Scientist: Our target is the chemotaxis protein CheX from an unclassified Ammoniphilus: MDEKIAPIIEGTLESISTIIPLPVSFQSPTWFKAPVHQKELGVLVSLTGDLHIRFILDGKMDTLCKLGESMFGMQLDNQMLESFAGELGNMIVGNLSTYLAGRGYVIDITPPTVMVGETKLYGFDQAVSIPFEMETIGQLNMVIIIDKD

The starting design is a 64-residue minibinder: MEKYRAIIIRFILYDADGNELDSIENIFVFDADADVKIRINERPASRGNYYVPEVYIYDDYRIR

Predicted starting complex, target first:
């Protein structure tokens, strides 16, 4: 079990570093039990098939707004911010899924779910949290939940 | 006593013939007075497979 999670974590960090065109600093992964506390703006993208993995990108609206402005050179209104968050999740997980498909996994990616406002996610035992910092932008948190078959 | 609200989203993956291949479920829980918006974005079919969302809303949800 632990042997499957390590490549997924490593691949996720690589994908974040590839998709975000800024230097990214990762904190050490931390395990925790349900629920996931999502505070302001979150994006959930999942994999099904050979792997059942849920990815939750969580952060402050201000942080995601600054990131989107840095990437596109313009201010984002609330509707644009929600769309940007969903697409960011899509790009990170999509890039990772390409890597996994190259390793022989047959998987499909769900539509992104964007959560605005404070929510708690249940329906899992343990997850891993990987906070990451982007210079002048702020911190986001990637949560990875691997369901057991 | 405070009540919880929940939204449960179950994505069901189908093949081109309409057979269920897989599914994944997510349970979003929030305080009854919370201001929460949950939005499912569109995603085109891949390899002929497609997801159908099932959404359930509960005004009195008990956490298990």
């Amino acid at each position: 079990m632990d042997e499957k999670i390590a490549p997924i974590i490593e691949g996720t960090l690589e994908s974040i570093s590839t998709i975000i065109p800024l230097p990214v600093s990762f904190q050490s992964p931390t395990w925790f039990k349900a629920p996931v506390h999502q505070k302001e703006l979150g994006v959930l993208v999942s994999l099904t098939g050979d792997l059942h993995i849920r990815f939750i990108l969580d952060g402050k609206m201000d942080t995601l707004c600054k990131l989107g402005e840095s990437m596109f050179g313009m201010q984002l209104d609330n509707q644009m911010l929600e769309s940007f968050a969903g697409e960011l999740g899509n790009m990170i997980v999509g890039n990772l899924s390409t890597y996994l498909a190259g390793r022989g996994y047959v998987i499909d990616i769900t539509p992104p779910t964007v959560m605005v406002g404070e929510t708690k996610l249940y329906g899992f035992d343990q997850a891993v949290s990987i906070p990451f910092e982007m210079e002048t932008i702020g911190q986001l948190n990637m949560v990875i939940i691997i369901d057991k078959d | 006593m405070e009540k919880y609200r929940a939204i449960i989203i179950r994505f069901i993956l189908y093949d081109a013939d309409g057979n269920e291949l897989d599914s994944i479920e997510n349970i979003f829980v929030f305080d009854a007075d919370a201001d929460v918006k949950i939005r499912i974005n569109e995603r085109p079919a891949s390899r002929g497979n497609y997801y159908v969302p099932e959404v359930y809303i509960y005004d009195d949800y008990r956490i298990r």

How does it sit?

Colleague: All structures and effects on binding here are computed, with nothing measured. The binder's second strand makes backbone hydrogen bonds with target Lys120 and Tyr122, and its third with target Val114 and Val116. Binder Phe11 and Tyr51 cover target Thr110 and Pro111, while binder Lys37 and Arg39 form salt bridges with Glu82 on a target helix.

Scientist: What do I38M and N49P do in the first trial?

Colleague: Predicted affinity is lower. Binder Met38, on the third strand, gains contact with target Met115, but loop residue Pro49 cannot keep asparagine's hydrogen bond to target Asp108. Proline may also constrain the loop.

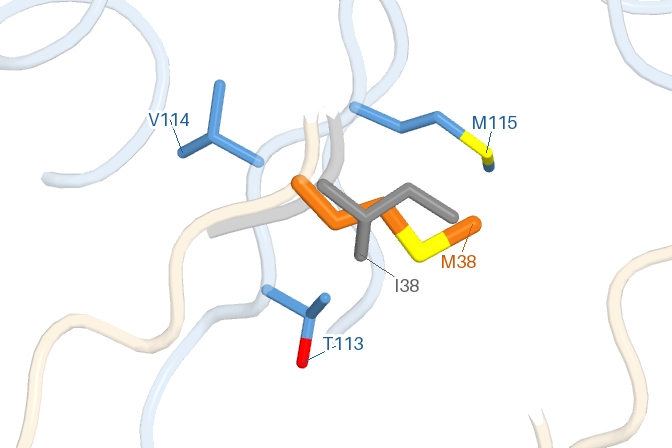
I38M beside target Thr113, Val114 and Met115, with the old side chain gray, the new one orange and target residues blue. Each close-up shows one of several predicted models, with close polar atoms joined by dashes; the text counts only contacts that most of the models share.

Scientist: And F28K with K37V?

Colleague: They are expected to reduce affinity sharply. Binder Phe28, on the second strand, lies against target Leu44, Thr113, Met115 and Leu121, a largely hydrophobic patch that lysine hardly engages. Binder Val37 keeps its backbone bond but forfeits the salt bridge to target Glu82.

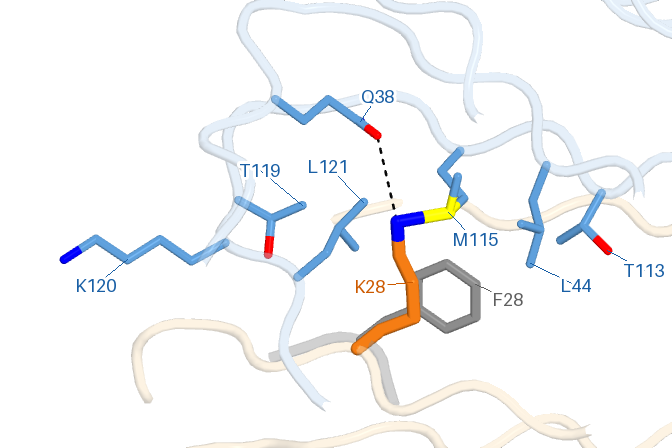
F28K beside target Leu44, Met115 and Leu121.

Scientist: What about I9V and R39L?

Colleague: Predicted affinity is essentially unchanged, so the start remains the running best. Binder Ile9 only grazes the target anyway. Binder Leu39 trades polar bonds to target Glu82 and Ser83 for packing against Glu82 and Val114, suggesting that arginine's charge is replaceable.

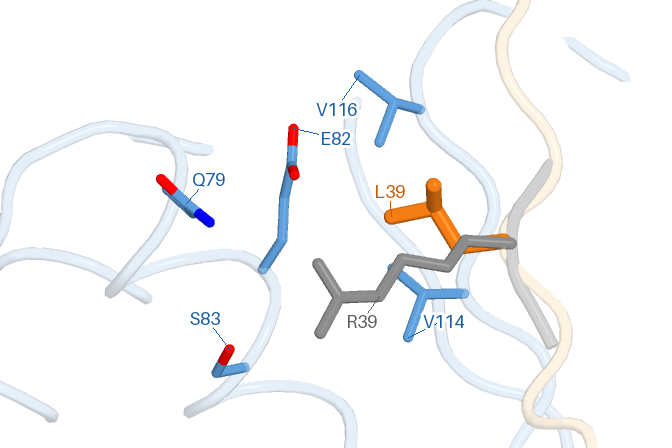
R39L beside target Glu82, Ser83 and Val114.

Scientist: How do D22H and R47N fare?

Colleague: The calculation disfavors them. Binder Asp22, on the second strand, hydrogen-bonds to target His52 and the Gly49 backbone, and histidine does neither. In the binder's loop, Asn47 also loses arginine's salt bridge to target Asp108.

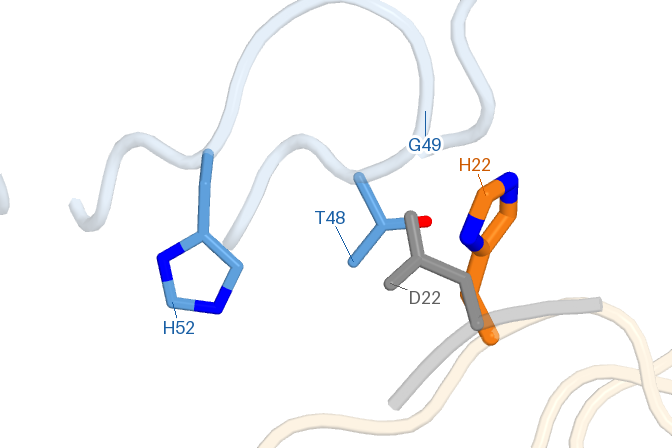
D22H beside target Thr48, Gly49 and His52.

Scientist: And F28H with I63R?

Colleague: These are predicted to impair binding. Binder His28 still meets target Leu44 and Met115 but loses Thr113 and Leu121, so a smaller, more polar ring may suit this patch less well. Near the binder's end, Arg63 preserves contact with target Tyr122.

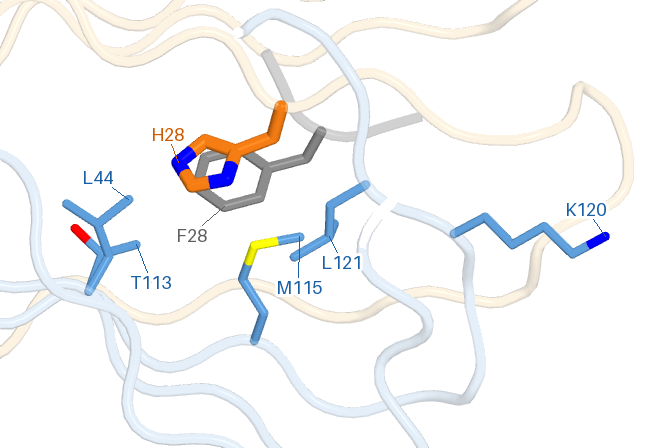
F28H beside target Leu44, Thr113, Met115 and Leu121.

Scientist: What follows from F11Y and F30T?

Colleague: Lower predicted affinity. Binder Tyr11, on the first strand, keeps its packing and adds a hydrogen bond to target Thr113, while binder Thr30 still touches target Thr119. Those contacts don't explain the decline.

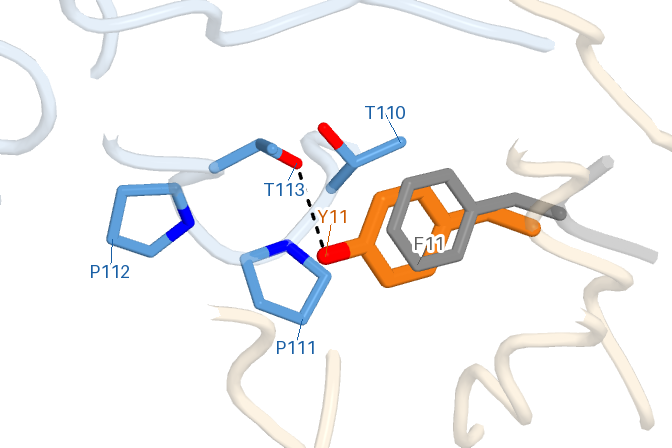
F11Y beside target Thr110, Pro111 and Thr113.

Scientist: How about I24H and R39H?

Colleague: The pair is strongly disfavored by the calculation. Binder Ile24 rests on target strand residues Ser46, Thr48 and Arg54. Histidine largely loses that fit, and nearby binder Asp22 loses contacts too. Binder His39 replaces the salt bridge to target Glu82 with a hydrogen bond, so either mutation could contribute.

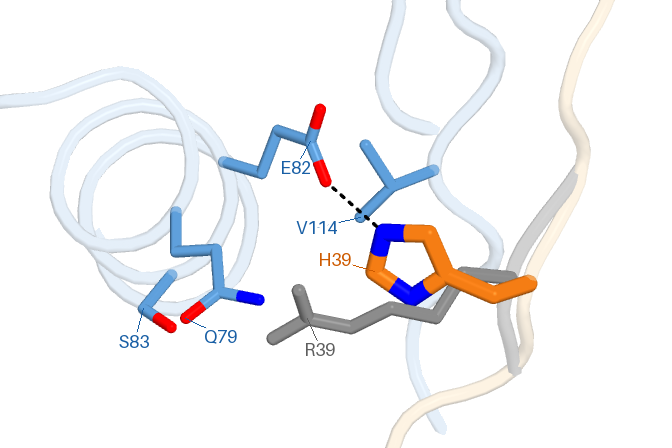
R39H beside target Glu82, Ser83 and Val114.

Scientist: And D22Y with V29M?

Colleague: They are expected to reduce affinity. Binder Tyr22 covers target Thr48, Gly49 and His52 without aspartate's hydrogen bonds, which packing apparently cannot replace. Binder Met29 retains valine's contacts with target Lys120 and Tyr122.

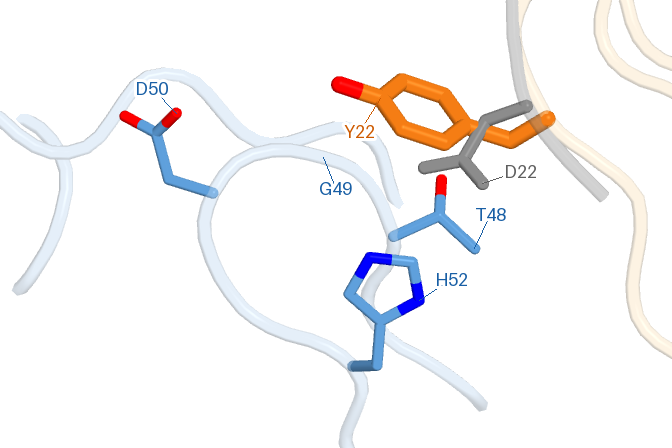
D22Y beside target Thr48, Gly49 and His52.

Scientist: What do D22I and I63L give?

Colleague: Predicted affinity comes out lower. Binder Ile22 touches only target Thr48, and its side chain cannot hydrogen-bond to the adjoining loop. Binder Leu63 stays against target Tyr122.

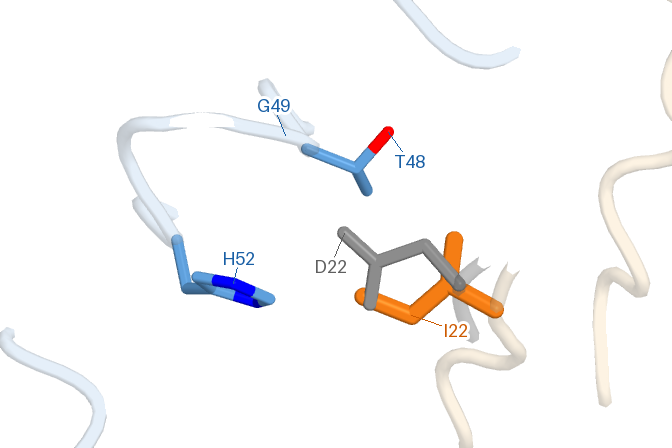
D22I beside target Thr48, Gly49 and His52.

Scientist: And I27T with R39W?

Colleague: Predicted affinity is higher, making this the running best. Binder Trp39 hydrogen-bonds to target Glu82 and lies against both it and Val114. Its broad ring and NH donor plausibly suit that mixed acidic and hydrophobic surface. Binder Thr27 gives up packing with target Tyr122 but keeps their backbone bond. Neither mutation is tested alone.

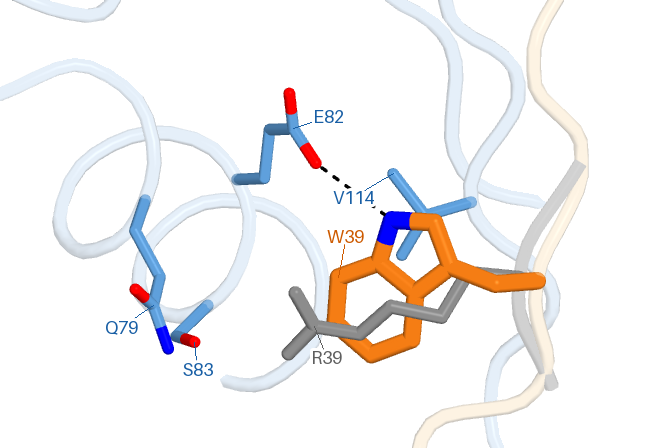
R39W beside target Glu82, Ser83 and Val114.

Scientist: On that design, what do N26S and N41F do?

Colleague: They are predicted to improve binding, and both join I27T and R39W in the running best. In the binder's loop, Asn41 contacts only target Pro112. Phenylalanine keeps that backbone bond and extends onto target Val114 and helix residues Ser83, Gly86 and Glu87, probably burying more surface. Binder Ser26 sheds packing but still hydrogen-bonds to target Arg54. The credit belongs to the pair.

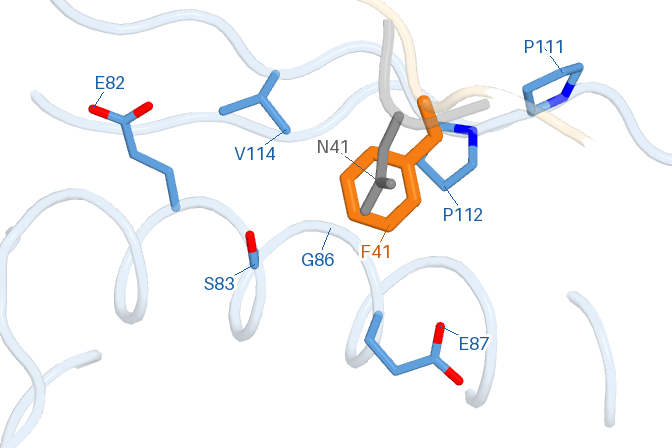
N41F beside target Ser83, Gly86, Glu87 and Pro112.

Scientist: What about F11T and I24V?

Colleague: The calculation disfavors them. Both side chains shrink: binder Thr11 loses target Pro111, and binder Val24 keeps target Ser46 but loses Thr48, His52 and Arg54. They seem too short to cover this surface.

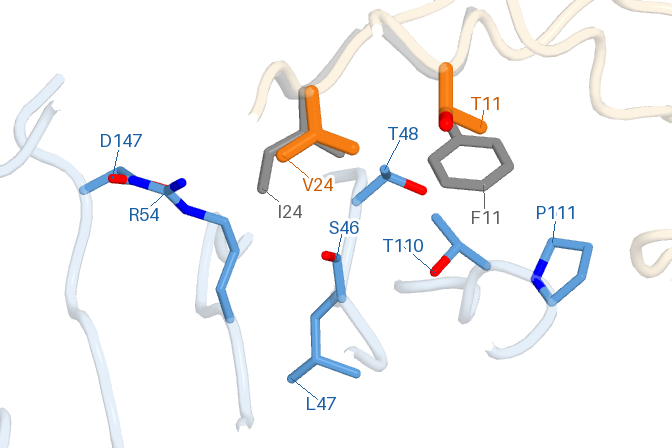
I24V and F11T beside target Ser46, Thr48, Arg54, Thr110 and Pro111.

Scientist: And V36A with F41Y?

Colleague: Predicted affinity is much lower. Binder Tyr41 hydrogen-bonds to the backbone of target Glu82 and Ser83 but leaves Gly86 and Glu87, perhaps because accommodating the hydroxyl shifts the ring. Binder Ala36, in a loop, also loses valine's contact with target Thr119.

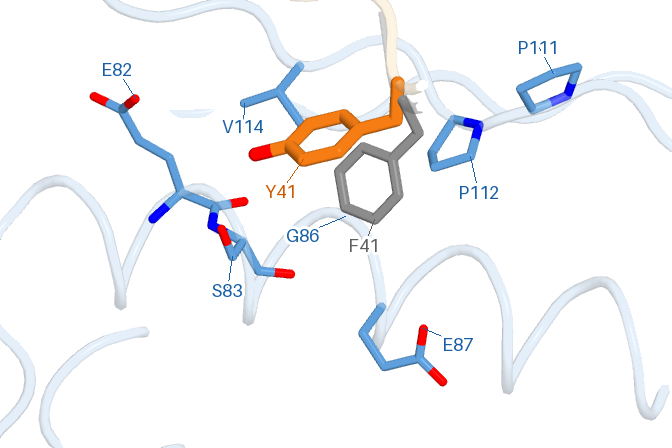
F41Y beside target Glu82, Ser83, Gly86 and Glu87.

Scientist: How do F11E and R43Y fare?

Colleague: They are predicted to impair binding. Binder Glu11 loses the ring's contact with target Pro111. In the binder's loop, Tyr43 exchanges arginine's hydrogen bonds to the backbone of target Ile109 and Thr110 for bonds to Glu87 and Asn90, which apparently don't compensate.

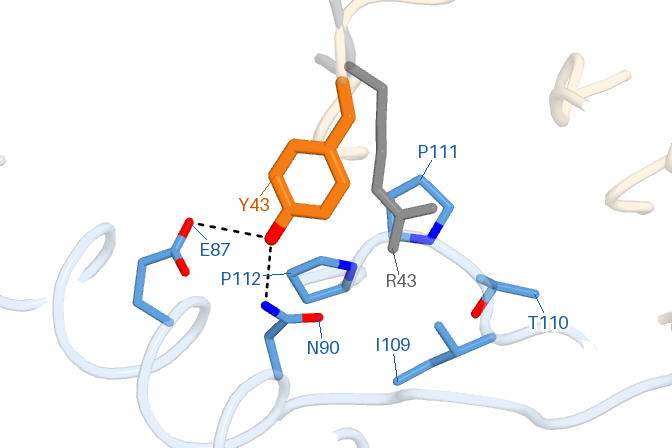
R43Y beside target Glu87, Asn90, Ile109 and Thr110.

Scientist: What comes of W39Y and Y51T?

Colleague: The pair is expected to reduce affinity. Binder Tyr39 still packs against target Glu82 but lacks tryptophan's hydrogen bond. On the fourth strand, binder Tyr51 spans target Thr48 and Asp108 through Pro111, hydrogen-bonding to Thr48 and the Asp108 backbone, whereas threonine reaches only Pro111.

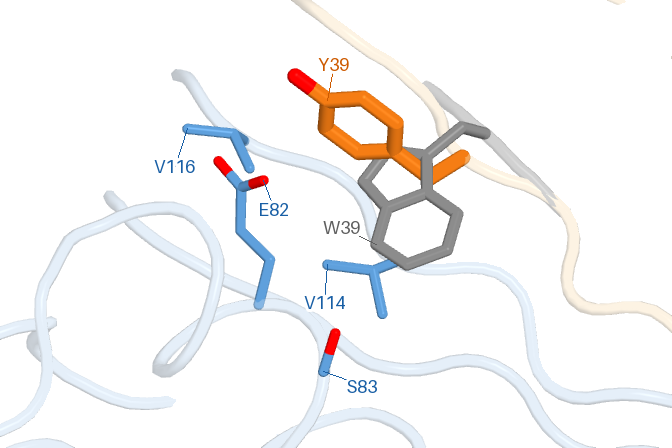
W39Y beside target Glu82, Val114 and Val116.

Scientist: And D22M with I38L?

Colleague: The calculation strongly disfavors them. Binder Leu38 adds contact with target Thr113, but binder Met22 loses the hydrogen bonds to target Gly49 and His52. That loss is a plausible cause, though it doesn't explain why the drop exceeds those with earlier replacements of aspartate.

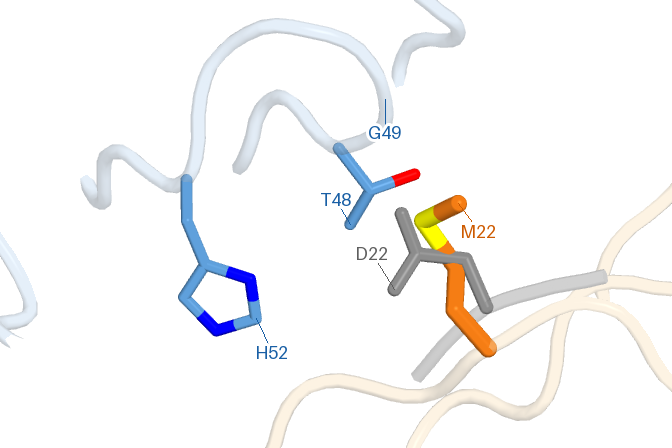
D22M beside target Thr48, Gly49 and His52.

Scientist: What about F11V and D22V?

Colleague: Predicted affinity is far lower. Binder Val11 no longer reaches target Pro111, and binder Val22 retains only target Thr48. Their binder neighbors Leu13 and Ile24 also lose packing, suggesting that both strands sit less snugly.

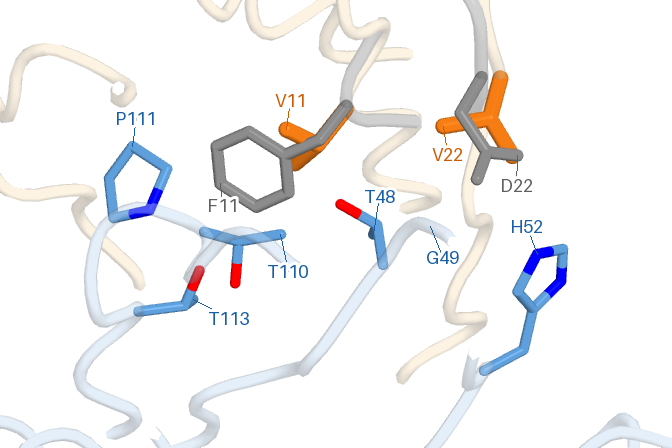
D22V and F11V beside target Thr48, Gly49, His52, Thr110 and Pro111.

Scientist: And W39V with R43W?

Colleague: They are predicted to impair binding severely. The variant cannot be placed reliably on the target, so its contacts are unknown. Removing binder Trp39 from target Glu82 and Val114, and binder Arg43 from the target backbone, may both matter.

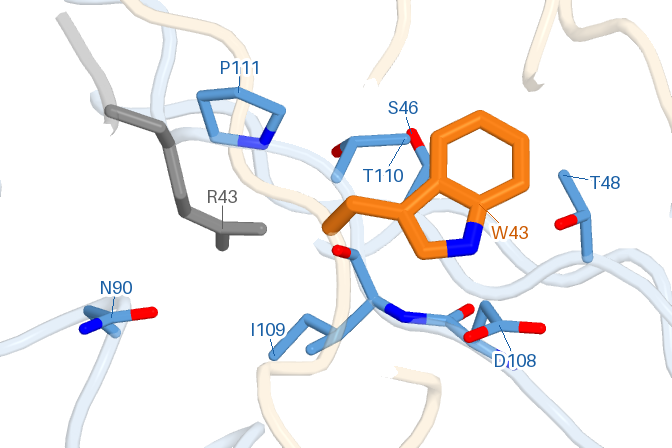
R43W, with the variant overlaid on the earlier design's pose, beside target Asn90, Ile109, Thr110 and Pro111.

Scientist: Which design is best overall?

Colleague: The one carrying N26S, I27T, R39W and N41F, with higher predicted affinity than the start and a confidently modelled interface: MEKYRAIIIRFILYDADGNELDSIESTFVFDADADVKIWIFERPASRGNYYVPEVYIYDDYRIR

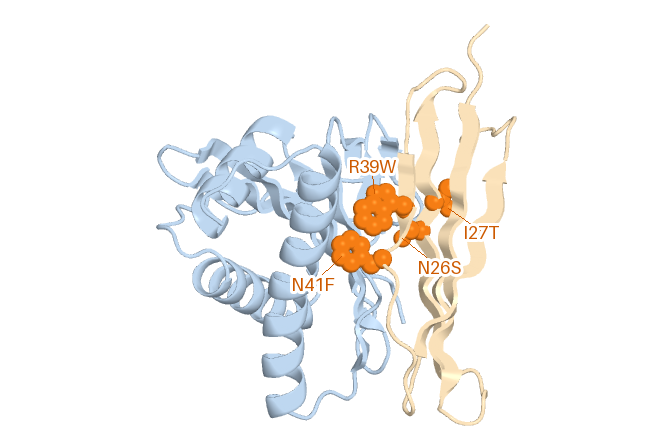
The final complex, with the target pale blue, the binder pale orange and side chains that differ from the start as orange spheres.

Scientist: So what does this target want from a binder?

Colleague: The predictions favor strands that bond to the target backbone at Val114, Val116, Lys120 and Tyr122, with aromatic rings beside the target helix. Binder position 39 appears to suit tryptophan, which both packs and donates a hydrogen bond, and position 41 suits phenylalanine. Because the mutations come in pairs, each preference is an inference.

Elsewhere on the binder, they favor Asp22 for hydrogen bonds to the target's Gly49 and His52 loop, Ile24 and Phe28 for hydrophobic packing on target strands, and Phe11 and Tyr51 for covering target Thr110 and Pro111. They also favor keeping binder Lys37 paired with target Glu82, and binder Arg43 bonded to the target backbone.

They argue against trading the binder's Asp22 for packing alone, putting polar side chains at 24 or 28, shrinking the rings at 11 or 51, or adding a hydroxyl at 41.